# Nanobody design against ATP synthase subunit delta

The target is F0F1 ATP synthase subunit delta from *Helicobacter pylori*.

Target sequence: MQDLKVIANHYTKALKNHTKGDLALLEEIIMGLKNVAEAIKLHKLNRVLAYVSLKVKKEIVFEILEKITSTKACSVLKPVMEVVLKNNRLEMLELIIQDLSFDSKKTLEAT

Starting nanobody, numbered sequentially like the target: EVQLLESGGGLVQAGDSLRLSCAASGRFLEDIIDGWFRQAPGKEREFVAAIAPSRGKTYYADSVKGRFTISRDNAKNTVYLQMNSLKPEDTAIYYCAAIWIKPRGKSYIFVVKVYWGQGTQVTVSS

All structures and outcomes here are computed, and none comes from a binding experiment.

## The CDR3 loop

Binder Tyr108 touches target Glu28 and forms a backbone hydrogen bond with Asn35, while binder Val112 rests against target Ala39 and Ile64. What follows from changing tyrosine 108 to threonine and valine 112 to aspartate?

Prediction: The candidate is a poorer predicted binder than its parent, the starting design. Thr108 makes no lasting contact, and Asp112 trades its nonpolar neighbours for a backbone hydrogen bond with target His43. Losing the ring or bringing charge to a hydrophobic patch could be responsible.

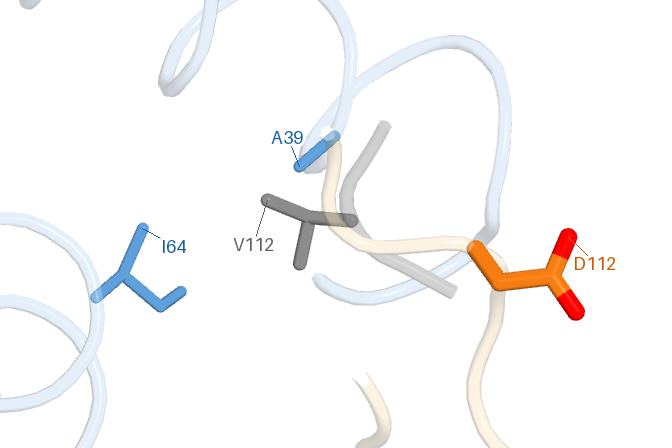
Valine 112 to aspartate near target Ala39 and Ile64, with the old side chain gray, the new one orange and the target blue. Only one of the repeated predictions is pictured each time, with dashes for its possible hydrogen bonds; the text follows the consensus of the predictions, so the two can differ.

Binder Ile109 lies against target Met31. What about isoleucine 109 to threonine, together with tyrosine 108 to phenylalanine?

Prediction: Expected binding is about unchanged, so the parent stays. Phe108 keeps the tyrosine's contacts, suggesting that the hydroxyl is dispensable. Thr109 only brushes target Met31 and Asn35.

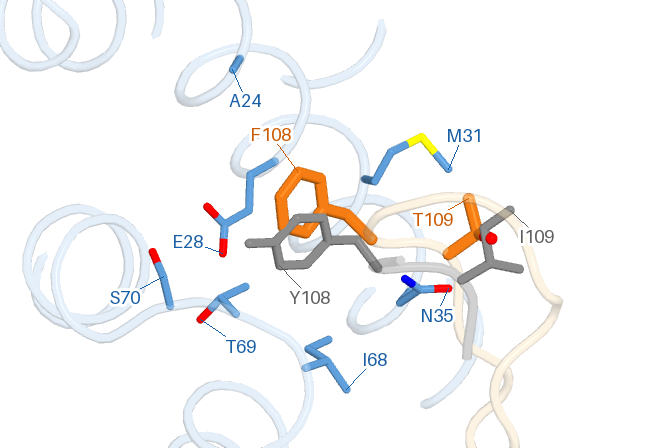
Tyrosine 108 to phenylalanine and isoleucine 109 to threonine, near target Glu28, Met31 and Asn35.

Binder Lys113 grazes target His43. Does lysine 113 to asparagine matter?

Prediction: It is expected to make little difference and is set aside. Asn113 meets the histidine just as lightly.

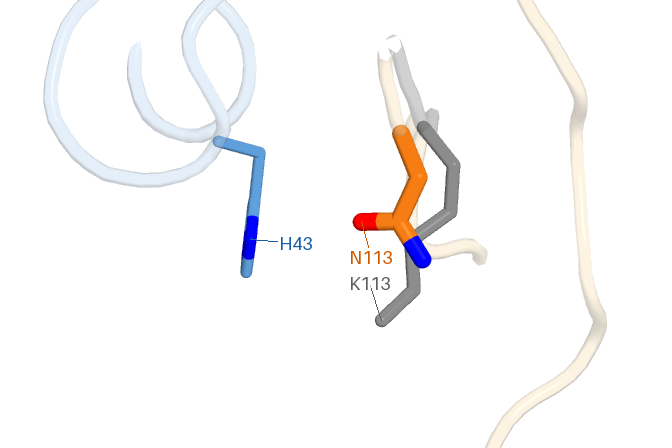
Lysine 113 to asparagine, beside target His43.

How does valine 112 to tyrosine fare against target Ala39 and Ile64?

Prediction: This replacement is expected to hurt and is dropped. Tyr112 keeps both contacts and adds target Leu42, but binder Ile101 loses target Ile64. The ring may be too bulky here.

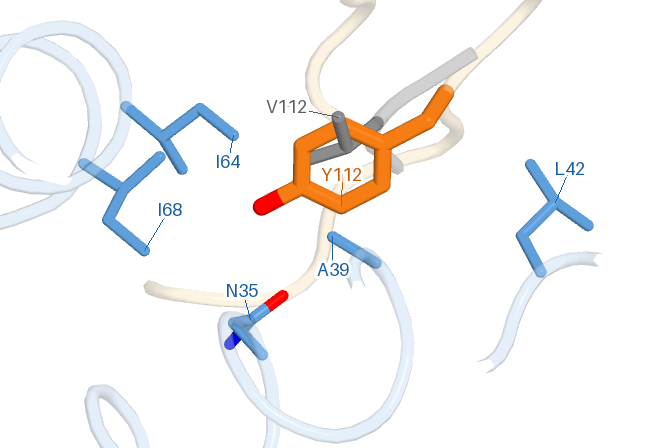
Valine 112 to tyrosine, among target Ala39, Leu42 and Ile64.

Binder Phe110 leans on target Ile68. What does phenylalanine 110 to tyrosine do?

Prediction: Modelled binding holds level, and the parent remains. Tyr110 still meets target Ile68. Binder Ile101 again loses target Ile64, so that loss alone probably does not explain the previous result.

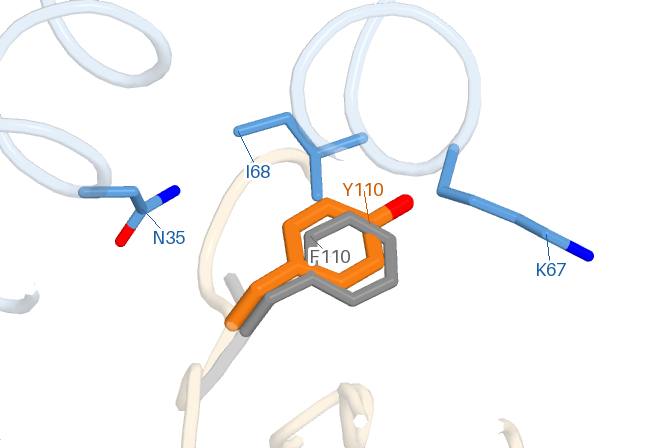
Phenylalanine 110 to tyrosine, near target Lys67 and Ile68.

## Along the helix bearing target Glu63

Binder Ala52 in CDR2 touches target Glu63, and binder Val112 touches target Ala39 and Ile64. What comes of alanine 52 to isoleucine with valine 112 to isoleucine?

Prediction: This is a better predicted binder and becomes the parent. Ile52 stays against target Glu63, Ile112 adds target Asn35, and binder Tyr108 reaches target Met31. The larger aliphatic side chains may fill space more snugly, though neither can be credited alone.

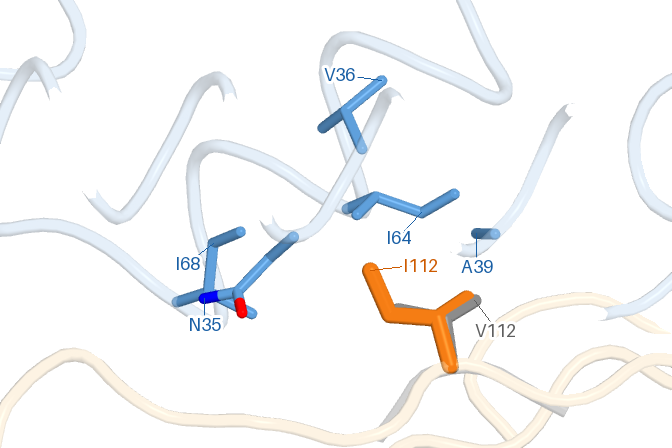
Valine 112 to isoleucine, near target Asn35, Ala39 and Ile64.

In CDR1, binder Ile32 contacts target Glu63, Ile64 and Lys67. What is the effect of isoleucine 32 to phenylalanine?

Prediction: The candidate roughly ties with its parent in predicted binding and is not kept. Phe32 has no stable contact, while binder Ser54 gains a backbone hydrogen bond with target Glu63 and binder Ile99 meets target Leu45. These gains may offset the loss.

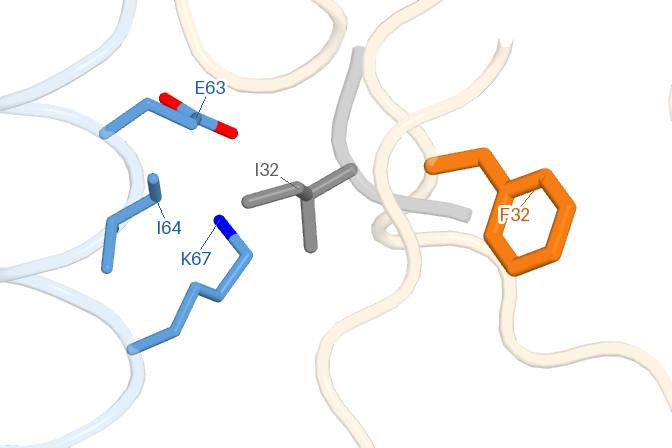
Isoleucine 32 to phenylalanine, near target Glu63, Ile64 and Lys67.

Binder Arg55 forms salt bridges with target Glu63 and Glu66, and binder Lys57 skims target Glu59. What happens with arginine 55 to lysine and lysine 57 to arginine?

Prediction: The pair is expected neither to help nor to hurt, leaving the parent in place. Lys55 keeps both bridges and Arg57 stays peripheral, probably because each replacement preserves the positive charge.

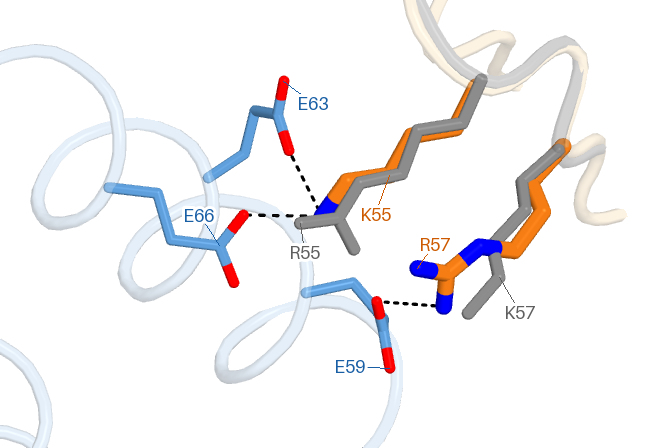
Arginine 55 to lysine and lysine 57 to arginine, near target Glu59, Glu63 and Glu66.

Binder Ser54 hydrogen-bonds to target Glu63. How does serine 54 to arginine compare?

Prediction: Computed binding is much the same, and serine stays. Arg54 bridges to target Glu63 and Glu66, but binder Arg55 loses its bridge to the latter. The arginines seem to compete for partners.

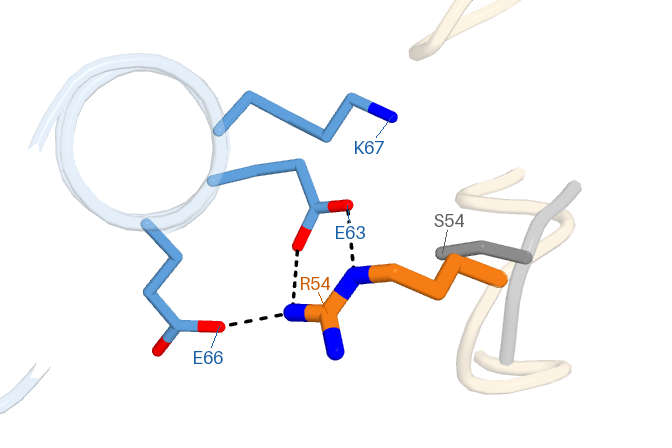
Serine 54 to arginine, near target Glu63 and Glu66.

Binder Ile33 sits against target Ile60 and Glu63. What does isoleucine 33 to phenylalanine bring?

Prediction: The replacement is expected to help and is carried forward. Phe33 keeps target Ile60 and exchanges Glu63 for Val48, while binder Ile99 also meets target Ile60. The ring probably fills this hydrophobic patch better, outweighing lost contacts elsewhere with target Val56 and Glu28.

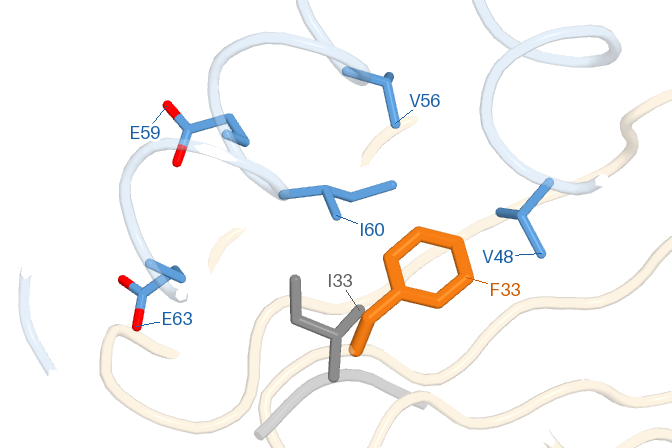
Isoleucine 33 to phenylalanine, near target Val48, Ile60 and Glu63.

Binder Ile52 now rests on target Glu59 and Glu63. What about isoleucine 52 to arginine?

Prediction: A poorer predicted binder results, so isoleucine stays. Arg52 forms salt bridges with both glutamates, but binder Arg55 loses its bridge to target Glu63, and binder Lys57 comes near the like-charged target Lys55. Crowded positive charge may cost more than the new bridges return.

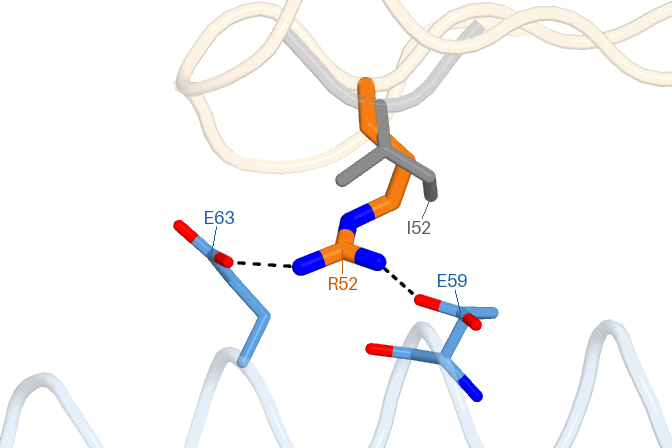
Isoleucine 52 to arginine, beside target Glu59 and Glu63.

## CDR3 and CDR1 around target Ile64 and Ile68

Binder Phe110 touches target Ile68, and binder Ile112 touches target Asn35, Ala39 and Ile64. What follows from phenylalanine 110 to tyrosine with isoleucine 112 to valine?

Prediction: No real change in binding is expected, and the parent stands. Tyr110 keeps its contact, while Val112 gives up target Asn35. This hints that Ile52 supplied more of the earlier joint gain, although the surrounding sequence now differs.

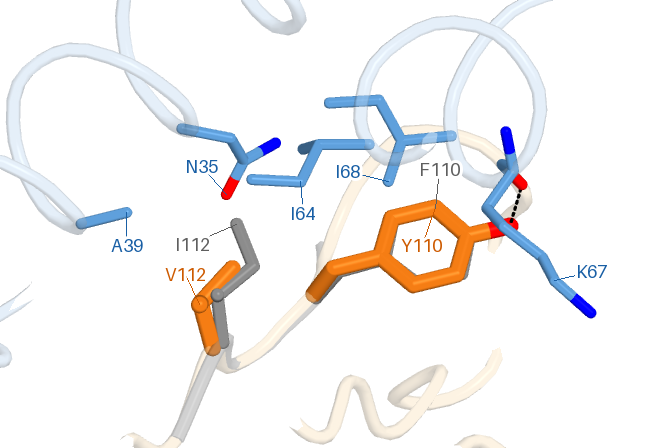
Isoleucine 112 to valine and phenylalanine 110 to tyrosine, near target Ala39, Ile64 and Ile68.

In this parent, binder Ile109 has no persistent contact with the target. How does isoleucine 109 to aspartate fare?

Prediction: The candidate is a better predicted binder and takes over as parent. Asp109 touches target Met31, binder Tyr108 regains target Glu28, and binder Val114 reaches target Val48. No salt bridge appears to explain the benefit of a charge, but aspartate may suit the loop's shape or its exposure to water.

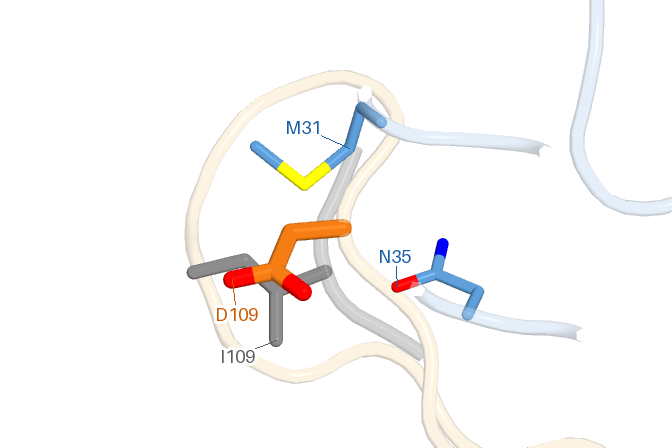
Isoleucine 109 to aspartate, near target Met31 and Asn35.

Binder Glu30 forms a salt bridge with target Lys67, and binder Ile32 contacts target Glu63, Ile64 and Lys67. What comes of glutamate 30 to isoleucine with isoleucine 32 to valine?

Prediction: Expected binding stays about level, and neither replacement is adopted. Ile30 touches the lysine without a bridge, and Val32 keeps only target Glu63. The lost contacts apparently contribute little.

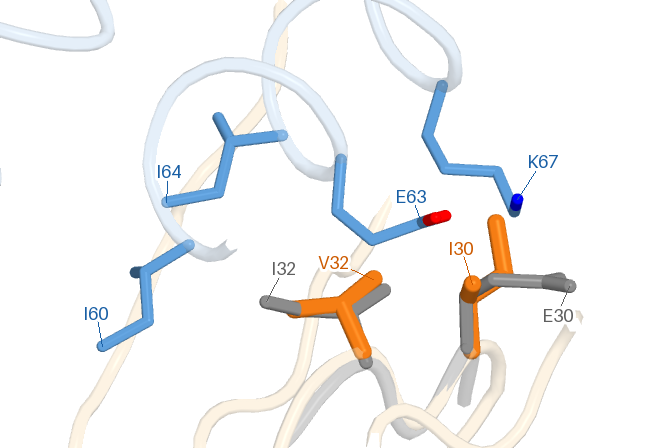
Glutamate 30 to isoleucine and isoleucine 32 to valine, near target Glu63, Ile64 and Lys67.

With binder Phe110 still against target Ile68, what does phenylalanine 110 to tyrosine do in this parent?

Prediction: Again it is expected to be neutral, and phenylalanine stays. Tyr110 holds the same contact, suggesting that either ring serves.

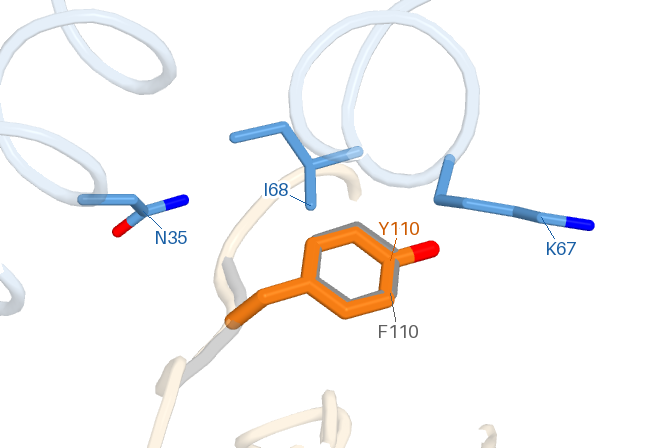
Phenylalanine 110 to tyrosine, near target Asn35, Lys67 and Ile68.

Binder Lys113 now lies against target His43. How does lysine 113 to asparagine compare here?

Prediction: The candidate about matches its parent in modelled binding and does not displace it. Asn113 hydrogen-bonds to the histidine, apparently an even trade for the lysine's packing.

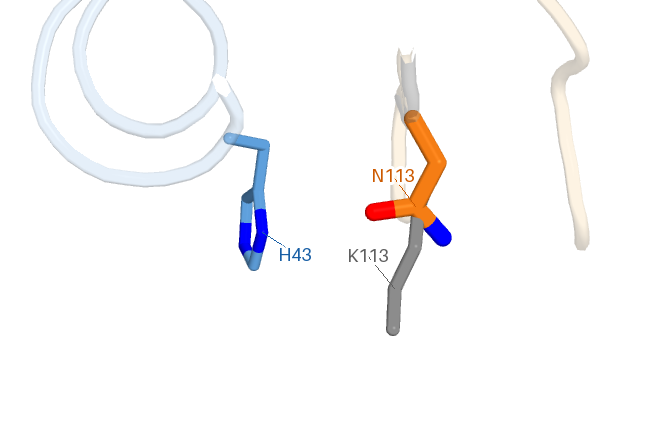
Lysine 113 to asparagine, next to target His43.

## The whole interface

The best design carries isoleucine 33 to phenylalanine, alanine 52 to isoleucine, isoleucine 109 to aspartate and valine 112 to isoleucine. It is a far better predicted binder than the starting nanobody, and its interface is modelled with confidence.

Final sequence: EVQLLESGGGLVQAGDSLRLSCAASGRFLEDIFDGWFRQAPGKEREFVAAIIPSRGKTYYADSVKGRFTISRDNAKNTVYLQMNSLKPEDTAIYYCAAIWIKPRGKSYDFVIKVYWGQGTQVTVSS

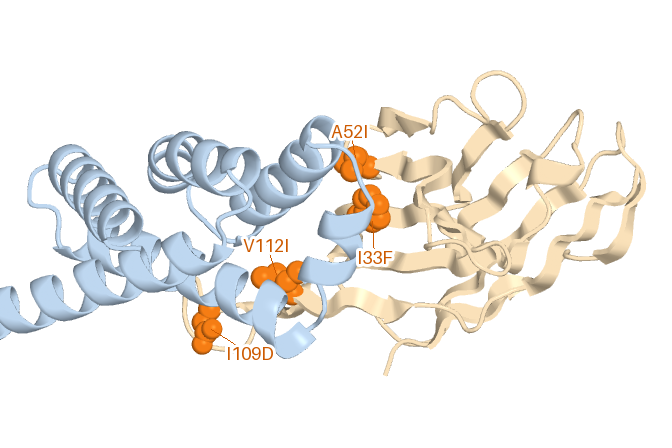
The final complex, with the target pale blue, the binder pale orange and side chains that differ from the start as orange spheres.

The predictions favor hydrophobic cover for the target's helices. Binder Phe33 spans target Val48 and Ile60, supported by binder Ile99 and Val114, while binder Ile101 covers target Ile64 and Ile68. Framework Phe37, Phe47 and Trp116 cover the patch around target Tyr51 and Val52, though none of these supporting residues is varied. Binder position 112 suits valine or isoleucine against target Ala39 and Ile64. Either phenylalanine or tyrosine serves at 108 and 110, and aspartate is preferred to isoleucine at 109.

Facing target Glu59, Glu63 and Glu66, the predictions favor isoleucine at binder position 52 and accept arginine or lysine at 55, with no gain from another positive charge at 54. Binder positions 30, 32 and 113 appear tolerant. The replacements to avoid, as modelled, are arginine at 52, tyrosine at 112, and threonine at 108 combined with aspartate at 112.